Designing a minibinder against a Prosthecobacter acetyltransferase

A glutamate sits on a strand of this target, flanked by a valine and an isoleucine, so a charge and a greasy patch share the same stretch of backbone. The target is a GNAT acetyltransferase domain-containing protein from Prosthecobacter, and the binder is a 72-residue miniprotein.

Target: MAEIYRLCIEGADWMPTKAQAAADFHRDSAGERQFVVEIEKEVLGFISVWEPDAFIHLLFVHPRYQGVGVGTLLLEGLIQHVSPPWRLKCVCANRRAREFYQKRGWRWLEQGLSEGDPYDLLEFGCAG

Starting binder: SYEDALKYEGKELGPFRDSDGNVLAPIFRVEEDKYRIIVYDASKYSDRFFRRLYLVFSRVLGISNIEIEKRN

The predicted pose of the binder on its target:
Amino acid sequence: MAEIYRLCIEGADWMPTKAQAAADFHRDSAGERQFVVEIEKEVLGFISVWEPDAFIHLLFVHPRYQGVGVGTLLLEGLIQHVSPPWRLKCVCANRRAREFYQKRGWRWLEQGLSEGDPYDLLEFGCAG
Amino acid sequence: SYEDALKYEGKELGPFRDSDGNVLAPIFRVEEDKYRIIVYDASKYSDRFFRRLYLVFSRVLGISNIEIEKRN
């Protein structure tokens, strides 16, 4: 998990370099529960959840396996372990992630700032 | 079985697990071009999850001969 976290952070051109350098998987995921998809000890992707709020803090897919449905598999598996509604913050500069969530029925709740970076607060599962 | 998969390829795959290290859906290579994914507590998962599980691993492995075995 930490390796994929670092790889995704290093490739995130929308993230300030200071934030990239400060990223620490174990600190950033402390107290959260992770769900992992892997094959032959290679992690394809993971999700890290703050269960008390059903808040998805991290959803990362290894760059080599993006575009084959790993992110969707993680979310579909998560339903059985963490009940919707789910929430997450999607940094506005991360266009690919915003498109991913929009196509999958996540709805926009509000926009906020995190350390000066605008984000969209998204929610899944309140339509019923 | 796990032992049968070791006989053919010697690989244990943990396609879905939690942070405590519990393997929720092990995958085994049972023949040269066939895999079996065993999903424990299968009644907890939707049909959509199983369709996605098949699709993702078919794409990743480049193989269509994947059997999903549901266990409770």

The binder's first strand pairs with the target strand carrying that glutamate, Glu38, while its second helix lies against target Leu73 and its neighbors. Every structure and outcome here is a computed view of the interface, not a laboratory result. Each variant is built on the running best and compared with it. Residues belong to the binder unless marked as the target's.

1. Q: Is Tyr45→Phe expected to increase affinity? A: No, a decrease is expected. From its loop, Tyr45 touches target Gln80 and hydrogen-bonds to target His81. Phenylalanine lacks the hydroxyl for that bond, but this variant cannot be placed reliably on the target, so the cause is uncertain. The starting design stays.

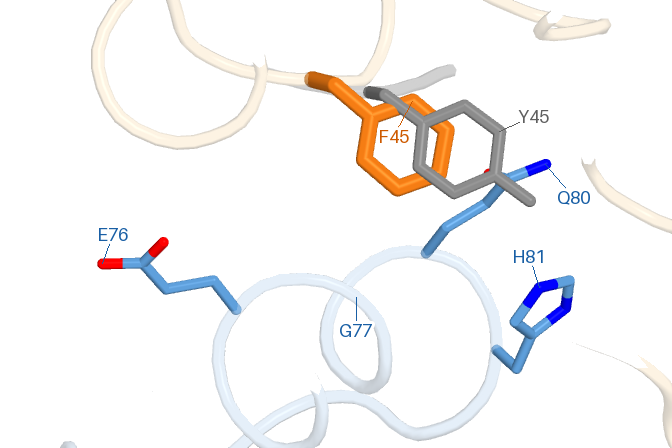
Tyr45→Phe near target Gln80 and His81, with the old side chain gray, the new one orange and target residues blue. Only one of the repeated predictions is pictured each time, with dashes for its possible hydrogen bonds; the discussion ignores those that don't recur across predictions.

2. Q: How does Leu13→Ala + Arg52→Gln compare with the running best? A: It is predicted to outperform it, and both edits carry forward. In the first strand, Ala13 gives up leucine's contacts with target Ile39 and Glu40. In the second helix, Gln52 still rests on target Thr72 and Leu73 but loses arginine's salt bridge to target Glu76, which now hydrogen-bonds to Ser46. Leu24 and Lys44 also gain contacts. The interface may settle better, though neither edit can take sole credit.

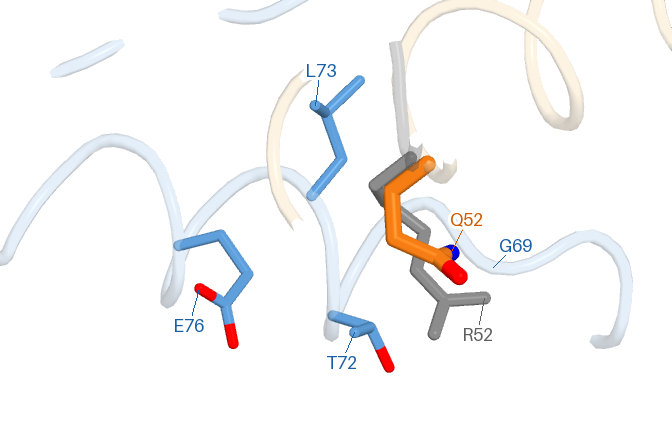
Arg52→Gln beside target Thr72, Leu73 and Glu76.

3. Q: Would Gly14→Ile disrupt binding? A: No, predicted binding looks undisturbed. Either residue at this strand position only grazes target Glu38, so the added bulk seems to buy little. Ala13 reaches target Ile39, but Pro15 loses its backbone bond to target Glu38. Gly14 stays.

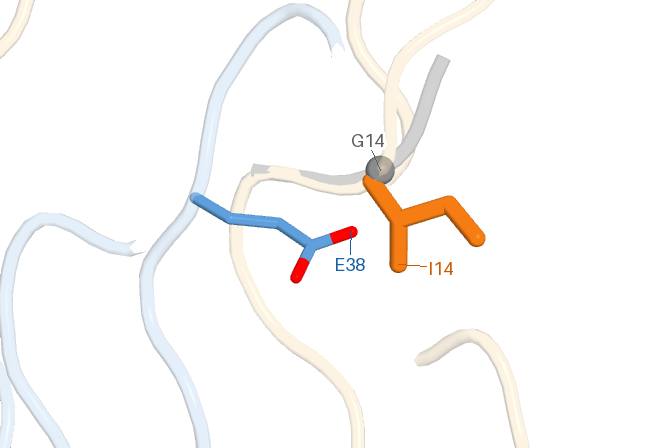
Gly14→Ile near target Glu38.

4. Q: Suppose Val60→Met were introduced. What would happen to binding? A: It is predicted to weaken, so Val60 stays. Both side chains reach from the second helix to target Leu44 and Tyr65, and elsewhere Glu12 loses touch with target Glu40. The contacts explain little, though compact valine may fit this hydrophobic patch better than flexible methionine.

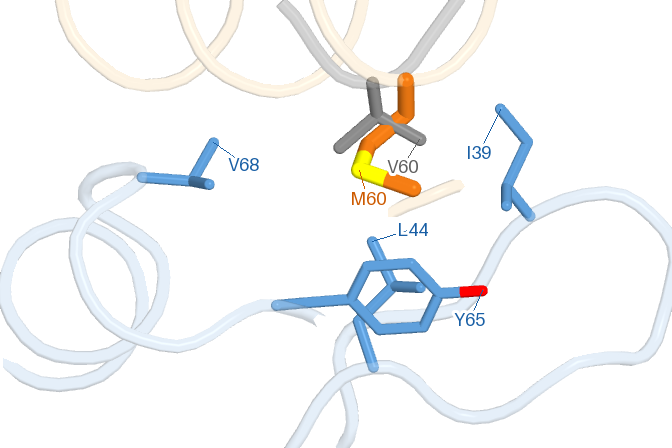
Val60→Met among target Ile39, Leu44, Tyr65 and Val68.

5. Q: In what direction, if any, would Glu9→Gln + Arg48→Glu move binding? A: In the prediction it stays put, and neither edit is kept. Loop position 9 has no lasting contact either way. In the second helix, Glu48 still touches target Glu76 but loses arginine's salt bridge to it. It also removes a positive charge near target Arg104, which may compensate.

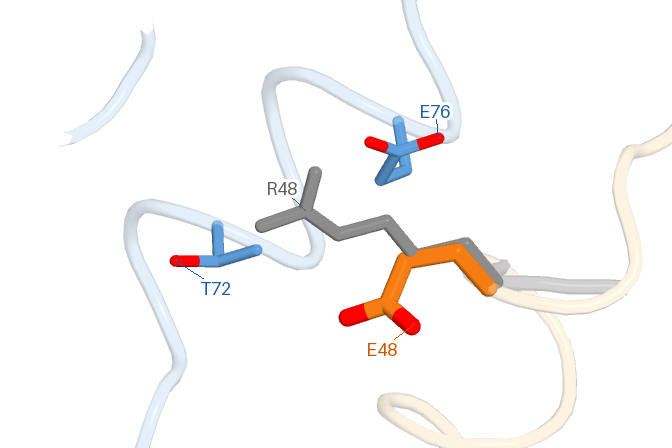
Arg48→Glu beside target Thr72 and Glu76.

6. Q: Is the Pro15→Val variant going to bind worse? A: No, it is predicted to bind far better, and becomes the running best. Val15 keeps the backbone bond to target Glu38 and also nestles against that residue. Nearby, Ala13 gains a backbone bond to target Glu40, while Ser19 and Gln52 add hydrogen bonds and a few packing contacts drop away. Valine favors strands, whereas proline distorts them and has no backbone NH, so better strand pairing is the likely reason.

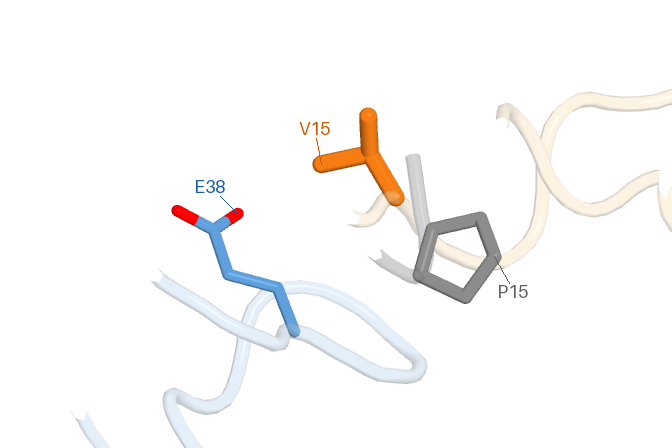
Pro15→Val against target Glu38.

7. Q: Is Ala13→Asn + Val56→Met + Val60→Met expected to increase affinity? A: No, a large decrease is expected, and all three are dropped. Asn13 keeps the backbone bond to target Glu40. In the helix, Met56 loses target Leu73, and Met60 trades target Ile39 for target Val68. Longer side chains may spoil a snug fit, consistent with Val60→Met alone.

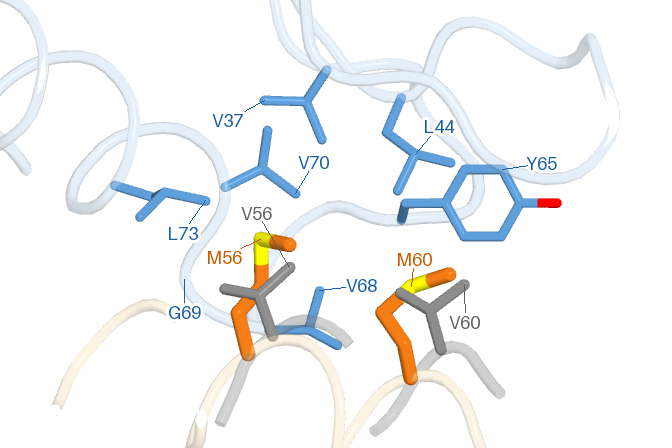
Val56→Met + Val60→Met near target Leu44, Tyr65, Val68, Val70 and Leu73.

8. Q: How does Asp20→Pro + Arg48→Ile compare with the running best? A: The two are predicted to match closely, so the running best stands. Pro20, in a loop, loses a salt bridge to target Arg33. Ile48 still touches target Glu76 but cannot pair with its charge. Either these bridges matter little, or new contacts from Phe16, Ile27 and Tyr35 offset them.

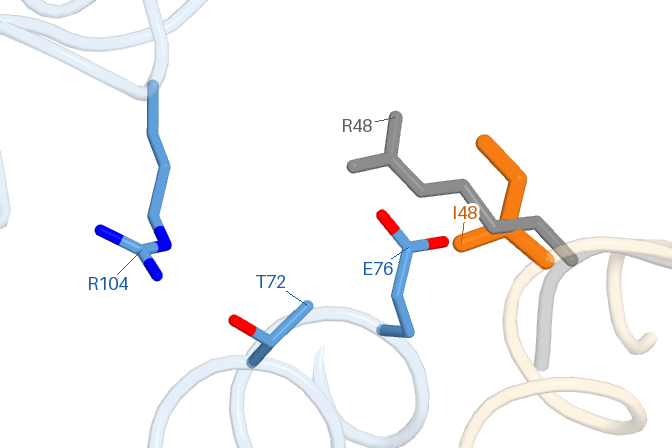
Arg48→Ile near target Thr72, Glu76 and Arg104.

9. Q: Would Val15→Arg + Ile27→Lys disrupt binding? A: Yes, severe disruption is predicted, and both are discarded. Arg15 keeps the backbone bond to target Glu38 but loses valine's packing and forms no salt bridge. In the second strand, Lys27 loses isoleucine's faint contact with that glutamate. Replacing two branched, strand-favoring residues may loosen the binder's sheet.

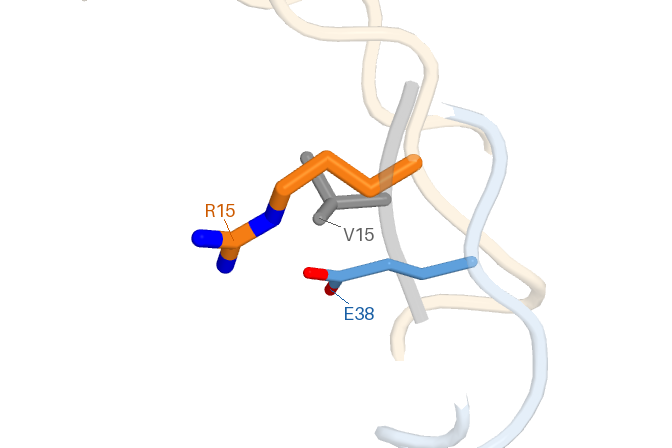
Val15→Arg beside target Glu38.

10. Q: Suppose Gly14→Val + Arg17→Val were introduced. What would happen? A: Binding is predicted to weaken, so neither is kept. Val14 makes fuller contact with target Glu38 and Ile39. Further along the strand, Val17 keeps the backbone bond to target Val36 but loses arginine's packing there and its salt bridge to target Glu38. Valine may be too short here, though position 14 could share the blame.

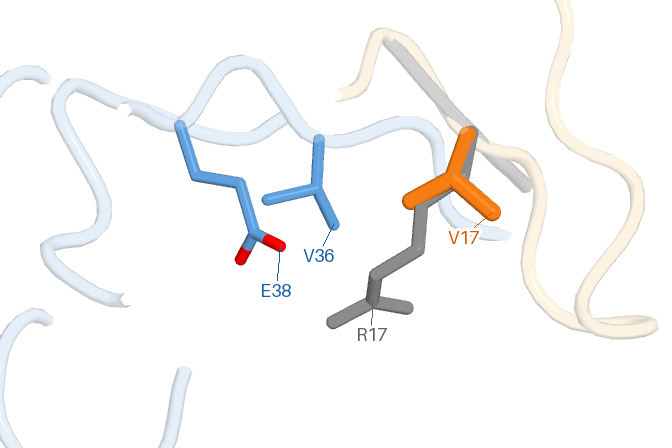
Arg17→Val near target Val36 and Glu38.

11. Q: In what direction, if any, would Arg17→Trp + Phe57→Tyr move binding? A: Neither way, by the prediction, and the running best stands. Trp17 covers target Val36 and Glu38, replacing the salt bridge with a hydrogen bond. In the helix, Tyr57 keeps target Ile39, trades target Val37 for target Leu44, and bonds to the backbone of target Glu38. Reach and a hydrogen-bond donor may stand in for charge at 17.

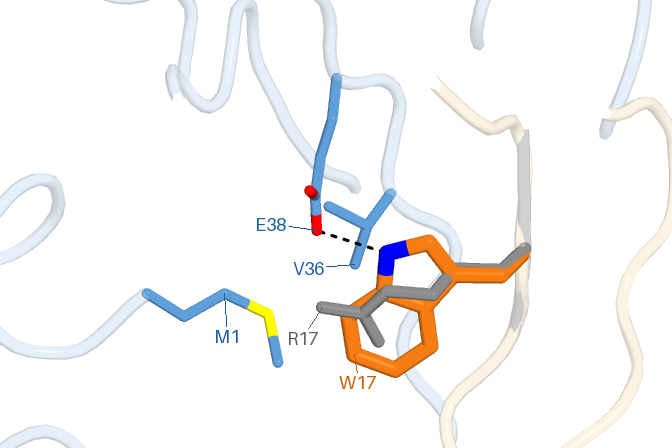
Arg17→Trp near target Met1, Val36 and Glu38.

12. Q: Is Phe16→Asn + Arg17→Tyr + Asn22→Trp going to bind worse? A: Yes, far worse in the prediction, and none is kept. Asn16 gains a backbone bond to target Val36 but loses the ring that lay against target Phe35. Tyr17 holds target Val36 without bridging to target Glu38, and Trp22, in a loop, finds no lasting partner. Ala13 and Ser19 lose backbone bonds, suggesting the pairing frays at both ends.

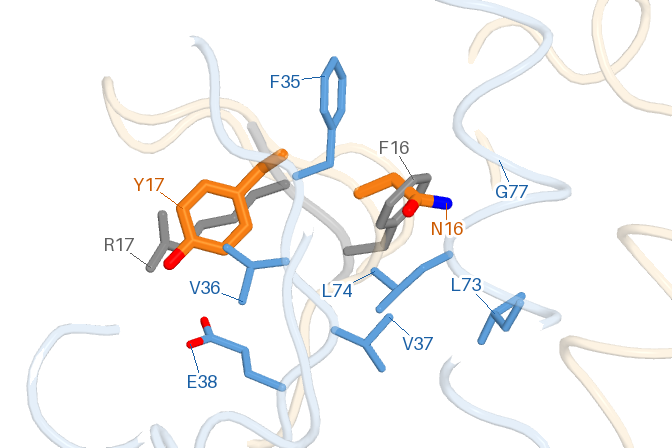
Phe16→Asn + Arg17→Tyr near target Phe35, Val36, Glu38 and Leu73.

13. Q: Is Gly14→Ile + Tyr45→Phe expected to increase affinity? A: No, a large decrease is expected, so both are dropped. Ile14 presses on target Glu38 and Ile39, while Phe45 keeps target Gln80 but loses the bond to target His81. Arg17 stops packing against target Val36, and Phe57 against target Val37. Bulk at 14 may be harder to accommodate beside Val15, but this pair cannot establish that.

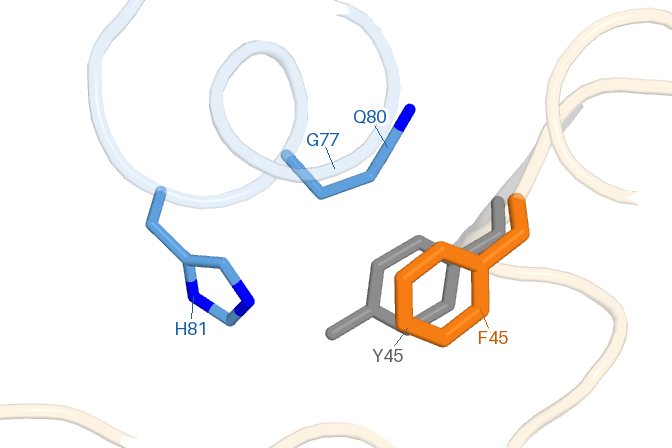
Tyr45→Phe near target Gly77, Gln80 and His81.

14. Q: How does Ala13→Leu + Tyr45→Phe + Ile63→Val compare with the running best? A: It is predicted to outperform it, and all three carry forward. Leu13 keeps the backbone bond to target Glu40, and loop position 63 has no lasting contact either way. This time Phe45 lies against target Gly77 and His81, where glycine leaves room for a ring. Phe16 gains target Leu73, while Asp18 loses its contacts. No edit is isolated, but the value of the hydroxyl at 45 seems to depend on context.

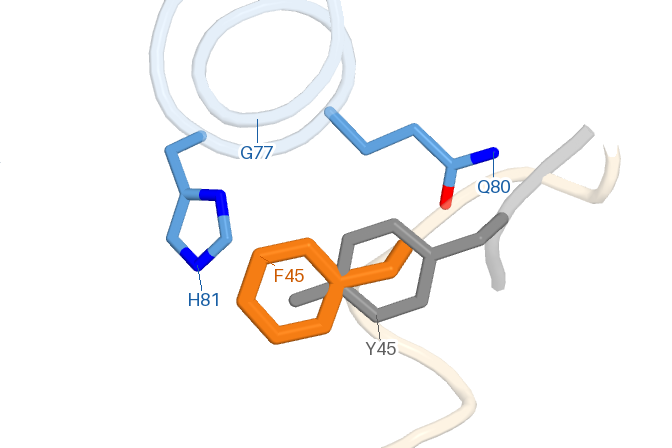
Tyr45→Phe beside target Gly77, Gln80 and His81.

15. Q: Would Arg17→Lys + Gln52→Gly disrupt binding? A: Yes, it is predicted to suffer, and neither is kept. Lys17 reproduces arginine's contacts with target Val36 and Glu38. Gly52 leaves target Thr72 and only brushes target Leu73, and Arg48 loses its salt bridge. Glycine also destabilizes helices, making it the likelier cause.

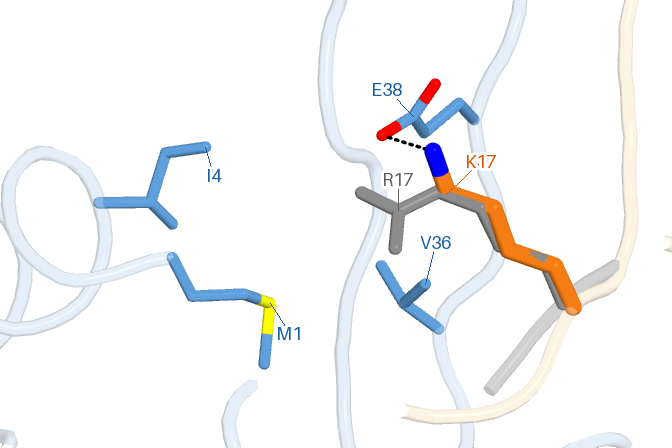
Arg17→Lys near target Val36 and Glu38.

16. Q: Suppose Gly14→Ile + Val15→Ser + Ile27→Leu were introduced. What would happen? A: Binding is predicted to weaken sharply, so all are discarded. Ile14 gains packing with target Glu38 and a backbone bond to target Ile39, which Leu27 now touches too. But Ser15 keeps only its backbone bond to target Glu38, Phe16 loses target Leu73, and Phe45 loses target His81. The new contacts may not repay the loss of valine's packing and strand preference.

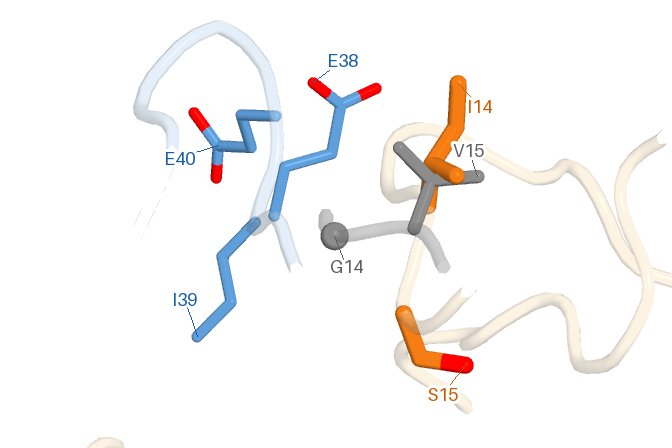
Gly14→Ile + Val15→Ser along target Glu38, Ile39 and Glu40.

The overall best is variant 14, which has a confidently modelled interface and is predicted to bind far better than the start. With Leu13 restored, its net edits are Pro15→Val + Tyr45→Phe + Arg52→Gln + Ile63→Val.

Final binder: SYEDALKYEGKELGVFRDSDGNVLAPIFRVEEDKYRIIVYDASKFSDRFFRQLYLVFSRVLGVSNIEIEKRN

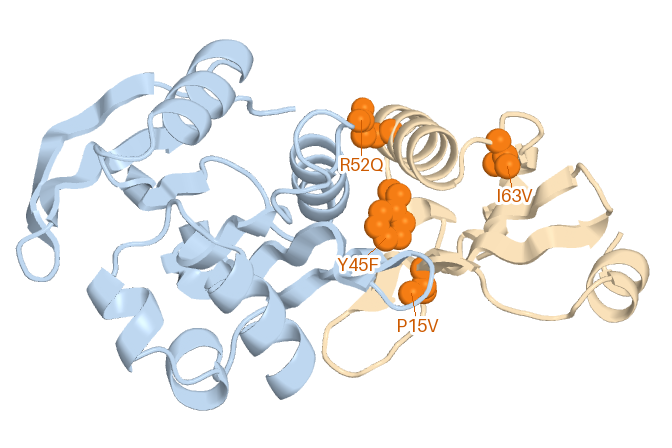
The final complex, with the target pale blue, the binder pale orange and side chains that differ from the start as orange spheres.

For this target, the predictions favor a regular strand whose positions 13, 15 and 17 make backbone bonds to target Glu40, Glu38 and Val36. Valine at 15 is the clearest single gain. They also favor a ring at 16 against target Phe35, and a long side chain at 17 that can bond to target Glu38.

In the second helix, they favor hydrophobic contact: Phe49, Leu53 and Val56 around target Leu73, and Phe57, Val60 and Leu61 around target Ile39. Glutamine suits 52 and an aromatic ring suits loop position 45, while the salt bridges from 20 and 48 look optional.

The predictions argue against proline at 15 and methionine at 60. With less certainty, since these came with other edits, they also discourage arginine or serine at 15, bulk at 14 beside Val15, asparagine at 16, glycine at 52 and methionine at 56.